Reshaping a nanobody interface with ribosomal protein uL13

The target is uL13, a protein of the large ribosomal subunit, here from the bacterial candidate phyla. The site on it spans strands, helices and the adjoining loops.

Target sequence: MTKQKQKPRQTFKIDAKGRILGRLAVEIANILRGKNKVEYVPNLDVGDSVLIYNVKDIVFTGRKLLQKKYYRHSTYPGGLKIETLKDVFFKNPGKVLFKAVSGMIPDNKLKNHMLKRLIIFPGEYDGQ

Starting nanobody sequence: EVQLVESGGGLVQAGGSLRLSCVASGITVSDYPMAWYRQPPGNERDWVATIYDDLTSYADSVKGRFTVSRDNAKNTLYLQMNSLEPEDTATYYCWDQKHDIWGQGTLVTVSS

The predicted pose of the binder on its target:
Amino acid sequence: MTKQKQKPRQTFKIDAKGRILGRLAVEIANILRGKNKVEYVPNLDVGDSVLIYNVKDIVFTGRKLLQKKYYRHSTYPGGLKIETLKDVFFKNPGKVLFKAVSGMIPDNKLKNHMLKRLIIFPGEYDGQ
Amino acid sequence: EVQLVESGGGLVQAGGSLRLSCVASGITVSDYPMAWYRQPPGNERDWVATIYDDLTSYADSVKGRFTVSRDNAKNTLYLQMNSLEPEDTATYYCWDQKHDIWGQGTLVTVSS
Repeated sequence: MTKQKQKPRQTFKIDAKGRILGRLAVEIANILRGKNKVEYVPNLDVGDSVLIYNVKDIVFTGRKLLQKKYYRHSTYPGGLKIETLKDVFFKNPGKVLFKAVSGMIPDNKLKNHMLKRLIIFPGEYDGQ
Repeated sequence: EVQLVESGGGLVQAGGSLRLSCVASGITVSDYPMAWYRQPPGNERDWVATIYDDLTSYADSVKGRFTVSRDNAKNTLYLQMNSLEPEDTATYYCWDQKHDIWGQGTLVTVSS
């Protein structure tokens, strides 16, 4: 019955072209959490959806950001993979943005629901 | 456990068509943005197409030739590839945004 308490969620469509990663991620996280809304309460998920496109065209400022390390474990024994932000962004720009936004949302039972509403298109999109 | 399994790759002549499938388990394909990427031999992995709900996005190099779709009842993502060119030769991967999970890939070879 939690749906009966809500206004319809809106979808914010954001062109990421030329946007700086950190500031963009904060804006997205605030929309997903609903922090900009009068009805915001930490234990209720009142946030909106975000559709962000042209994510491959996000800009980075400074060399330290390009050198940021990402870690993952290989399925092979003894395998730890280390990749730079530059490498990860080249291969999968959406992953970089998703991780940045995810890191700005508090770990709680609502986090997965908020992140489900983050829709990322590396380029331009078409709709029905 | 989340798994993505691609299939449908093979050898096809230029101008031909193939349909790739990506069967998901441990997640529901309709709940998250899903994408196709490809890695040409000796090159970096490139984005091909993304789908969420009824919204789609395509790389410029495949617009008008490739169509991404999903079948929610089969929990499967599809990539219909028409008018194939030798430059489309690559290993094709499906990708789940939320879990950052890739399939094992399926090889597509387009001969002249």

Residues are numbered sequentially along each chain, without an antibody scheme. All structures, and every verdict on whether binding rises, falls or holds, are computed rather than measured. Each design alters the baseline, the best nanobody so far.

The first design combines Y52→G in CDR2 with K98→F in CDR3, and predicted binding is greatly improved. The lysine's hydrogen bond to target N112 gives way to a ring lying against target F98, N112, L115 and K116, a helical patch whose nonpolar parts plausibly suit phenylalanine. Glycine gives up most of the tyrosine's contact with target I119 and F121, but binder D53 now reaches I119 and binder L55 reaches target L51. Both changes enter the baseline, their separate effects unknown.

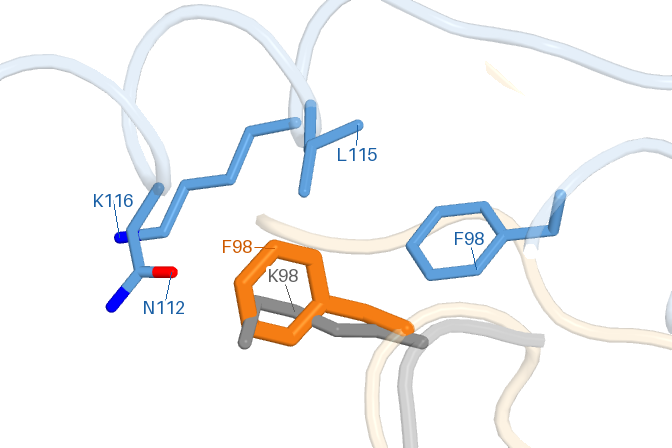
K98→F beside target F98, N112, L115 and K116, with the old side chain gray, the new one orange and target residues blue. Dashes in these pictures mark polar contacts in a single prediction; a bond that most other predictions lack is treated as absent in the text.

With L55→Y and S57→N in CDR2, predicted binding is essentially unchanged. Tyrosine keeps the leucine's contacts with target L51 and F121 and adds T11, K13, Y125 and Q128, while asparagine adds a hydrogen bond to the target G123 backbone. Binder T56 and Q97 lose hydrogen bonds to target D126 and I120, perhaps offsetting these gains. The baseline stands.

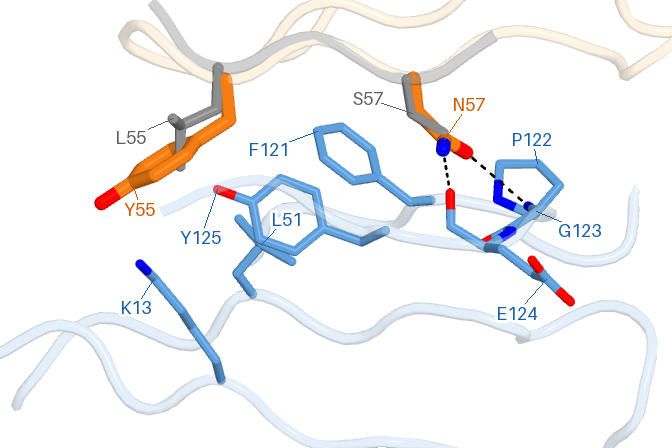
L55→Y and S57→N with target K13, L51, F121, G123 and Y125.

Pairing S57→M with W95→Q in CDR3 is predicted to be severely damaging. No reliable pose emerges, so the cause is uncertain. Methionine cannot reproduce the serine's side-chain hydrogen bond to the target E124 backbone, and glutamine lacks the broad ring that rests against target N92.

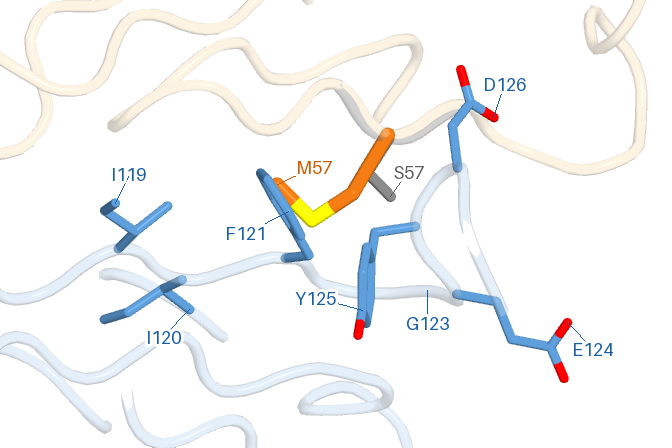
S57→M, overlaid on the baseline pose, near target F121, E124 and Y125.

Y58→S in CDR2 and F98→W together give weaker predicted binding. Serine replaces the tyrosine's packing against target D126 with hydrogen bonding, and binder K63 gains a salt bridge there. Tryptophan meets the same patch as phenylalanine. Binder Q97 loses its hydrogen bond to target I120, but the contacts do not clearly explain the decline.

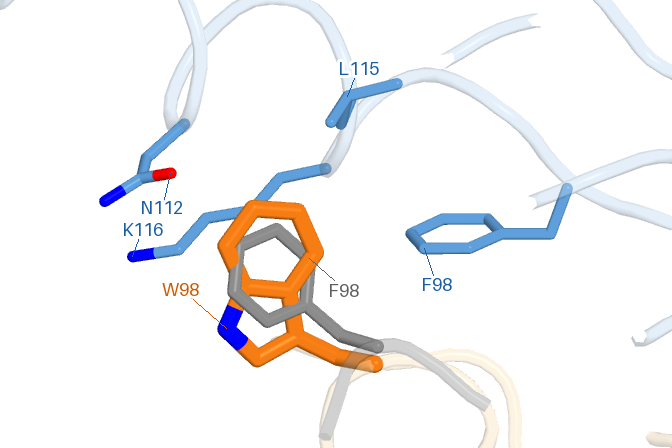
F98→W against target F98, N112, L115 and K116.

The combination of L55→Y and T56→E in CDR2 is predicted to boost binding. Tyrosine extends beyond target L51 and F121 to T11, K13 and Y125. Position 56 loses its backbone hydrogen bond with target D126 and only grazes the surface, while binder K63 forms a salt bridge to D126. Wider coverage of the strands may help, although the same tyrosine brings no net gain when paired with S57→N. Both changes are carried forward.

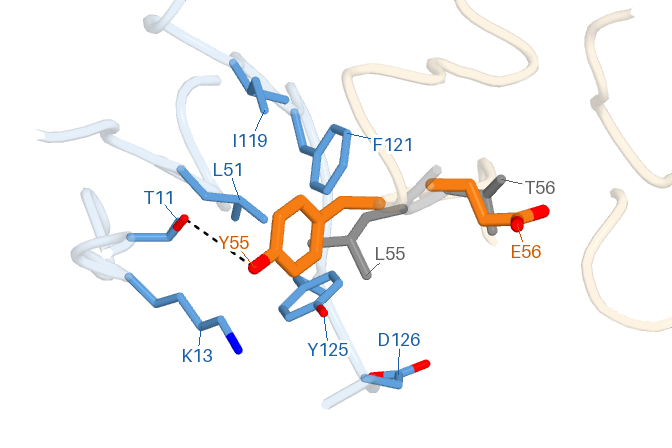
L55→Y and T56→E among target T11, K13, L51, F121, Y125 and D126.

A design carrying Y55→W and F98→W is far less likely to bind, by the model, and cannot be placed with confidence. Enlarging the rings at both the strands and the helical patch may be more than the interface can accommodate.

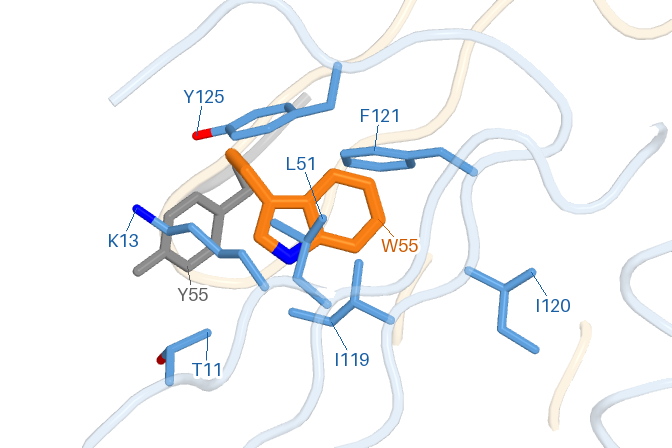
Y55→W, superimposed on the baseline pose, near target T11, K13, L51 and F121.

Y55→W with E56→R is predicted to be tolerated, leaving the baseline in place. Tryptophan trades contact with target T11 for G127. Position 56 regains backbone hydrogen bonding with target D126, while binder K63 loses its salt bridge. Tryptophan can therefore fit at 55, suggesting that the previous decline involves binder W98 or the pairing.

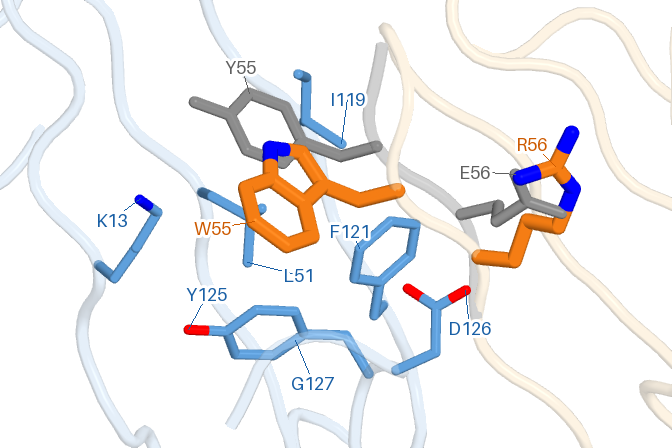
Y55→W and E56→R with target K13, L51, F121, D126 and G127.

After G52→T and Y55→L, predicted binding is sharply reduced. Threonine presses against target I119, which glycine only brushes, and binder P33 and D53 lose their contacts with it. Leucine falls short of target T11 and K13. Crowding at 52 and reduced coverage at 55 could both contribute.

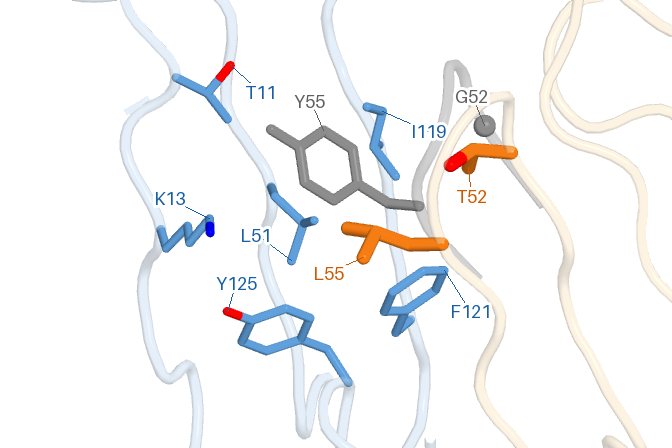
G52→T and Y55→L beside target T11, K13, L51, I119 and F121.

D53→E in CDR2, together with F98→K, is predicted to diminish binding greatly. Glutamate finds no lasting partner, whereas aspartate touches target I119. Lysine retains target F98 but leaves N112, L115 and K116, suggesting that a flexible, charged chain covers this patch poorly. A new salt bridge between binder D31 and target K116 does not compensate.

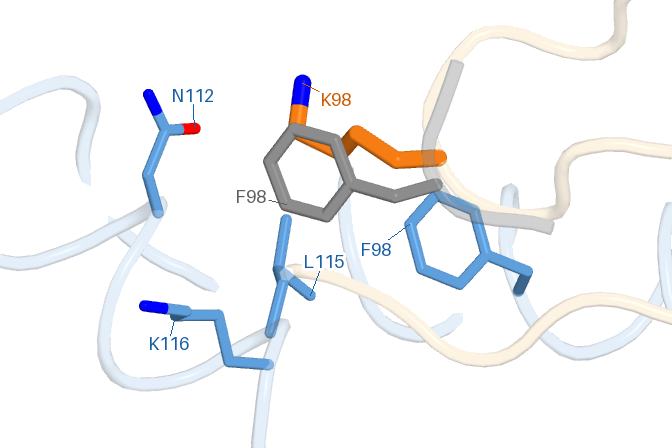
F98→K near target F98, N112, L115 and K116.

Predicted binding is weaker with G52→N and E56→D. Aspartate, like glutamate, only skims target F121 and Y125. Asparagine meets target I119, and binder P33 and D53 again lose contact with it. Since tyrosine, threonine and asparagine at 52 all coincide with a missing D53 contact, glycine probably leaves room for its neighbor to approach.

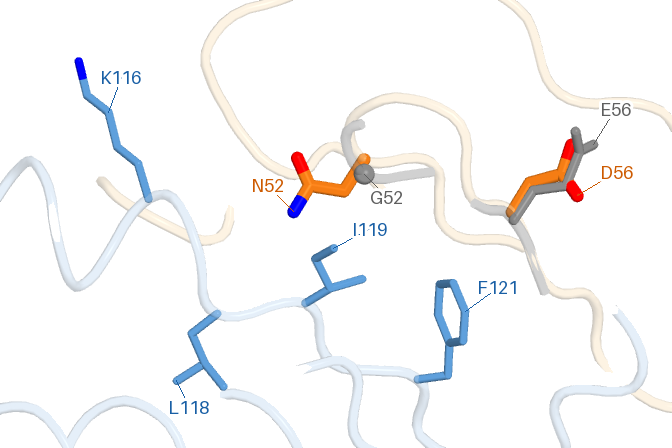
G52→N and E56→D with target K116, L118, I119 and F121.

D53→N and the CDR3 change Q97→L are predicted to be highly damaging, and no dependable complex results. In the baseline, Q97 lies against target F98 and I120 and hydrogen-bonds to the L118 backbone, a bond that a leucine side chain cannot make. Removing the charge at binder position 53 may also matter.

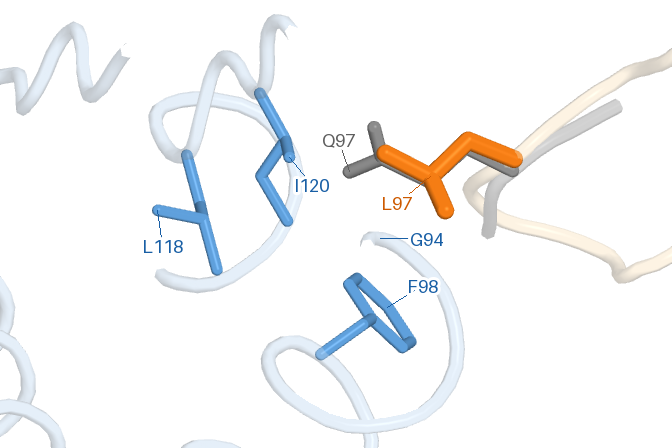
Q97→L beside target G94, F98, L118 and I120.

With W95→Y and Q97→M, the nanobody is much less likely to bind, by the model. Tyrosine hydrogen-bonds to target N92 in place of the tryptophan's packing against N92 and K95. Methionine touches target G94, F98 and I120 but forfeits the bond to L118, and binder D53 leaves target I119. Extra nonpolar contact apparently cannot repay these losses.

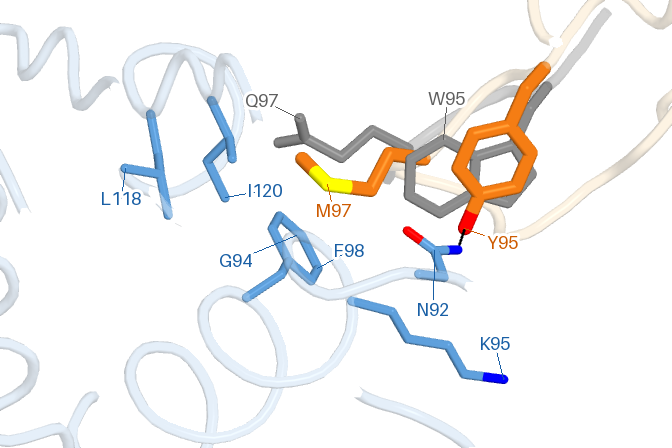
W95→Y and Q97→M among target N92, K95, F98, L118 and I120.

When P33→T in CDR1 accompanies S57→N, predicted binding is improved. Threonine sits only lightly against target L118 and I119, where proline rests on I119. Asparagine preserves the serine's contact with target F121 and its bond to the E124 backbone, and picks up target Y125 as binder Y55 releases it. These modest shifts do not reveal which change is responsible, and both join the baseline.

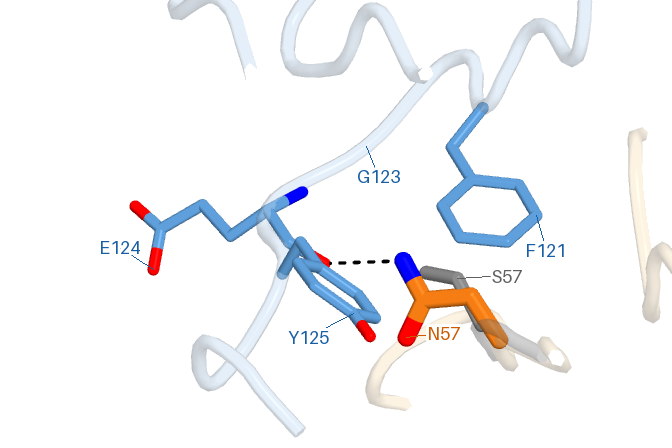
S57→N with target F121, G123, E124 and Y125.

E56→K and F98→H leave predicted binding about the same, and neither is kept. Position 56 remains at the fringe of the interface despite its reversed charge. Histidine retains the phenylalanine's partners and adds a hydrogen bond to target N112, suggesting that a compact, flat ring suits this patch even when polar.

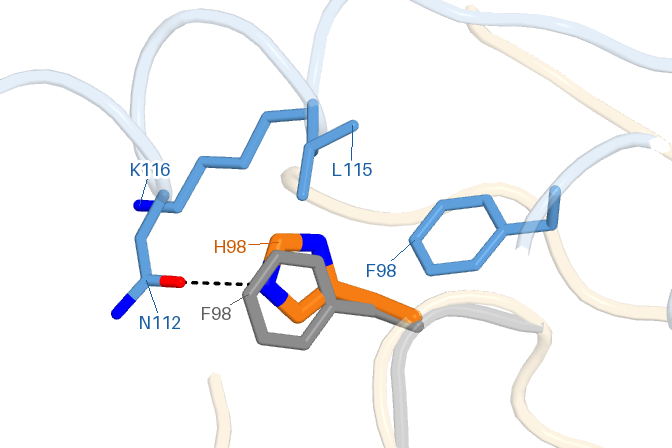
F98→H against target F98, N112, L115 and K116.

For T33→S with Q97→Y, predicted binding is much weaker, and the pose is uncertain. Threonine has little contact to lose, so the likelier cause is a bulky ring replacing the amide that bonds to the target L118 backbone.

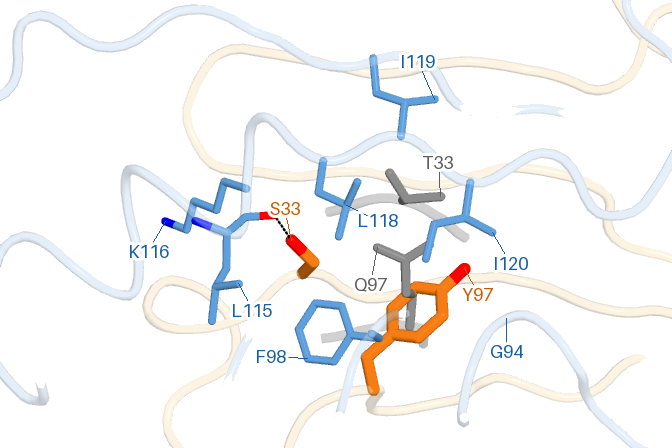
T33→S and Q97→Y near target F98, L118, I119 and I120.

F98→L and D100→I, both in CDR3, are predicted to diminish binding severely. Without a trustworthy pose, only the old contacts offer clues: leucine removes the aromatic ring from the helical patch, and isoleucine cannot form the aspartate's salt bridge with target K95.

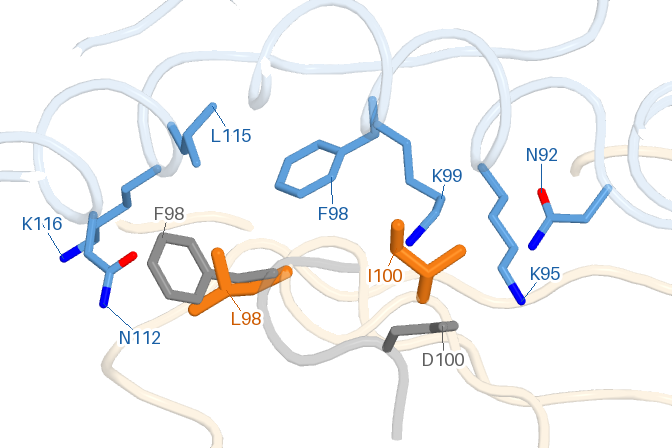
F98→L and D100→I with target K95, F98, N112, L115 and K116.

The best design overall carries P33→T, Y52→G, L55→Y, T56→E, S57→N and K98→F. Its predicted binding is far stronger than that of the starting nanobody, and its interface is modelled with confidence.

Final sequence: EVQLVESGGGLVQAGGSLRLSCVASGITVSDYTMAWYRQPPGNERDWVATIGDDYENYADSVKGRFTVSRDNAKNTLYLQMNSLEPEDTATYYCWDQFHDIWGQGTLVTVSS

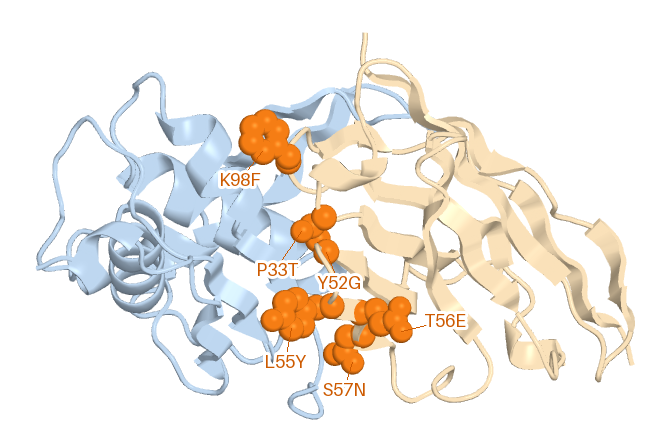
The whole final complex, with the target pale blue, the binder pale orange and side chains that differ from the start as orange spheres.

Because the changes come in pairs, preferences at single positions remain inferences. In CDR3, the predictions favor a compact aromatic ring at 98 for the helical patch, glutamine at 97 for the target L118 backbone, tryptophan at 95 against target N92 and K95, and an acid at 100 opposite K95. In CDR2, they favor glycine at 52, aspartate at 53, a large aromatic at 55 across the strands, and a small hydrogen-bonding side chain at 57 for the target E124 backbone. Threonine is accommodated at 33, and 56 accepts either charge. Binder Y32, Y37, E44, W47 and T50 complete the interface but are untested. The predictions argue against added bulk at 52, nonpolar or aromatic replacements at 97, smaller residues at 95, loss of the acid at 100, and lysine, leucine or tryptophan at 98.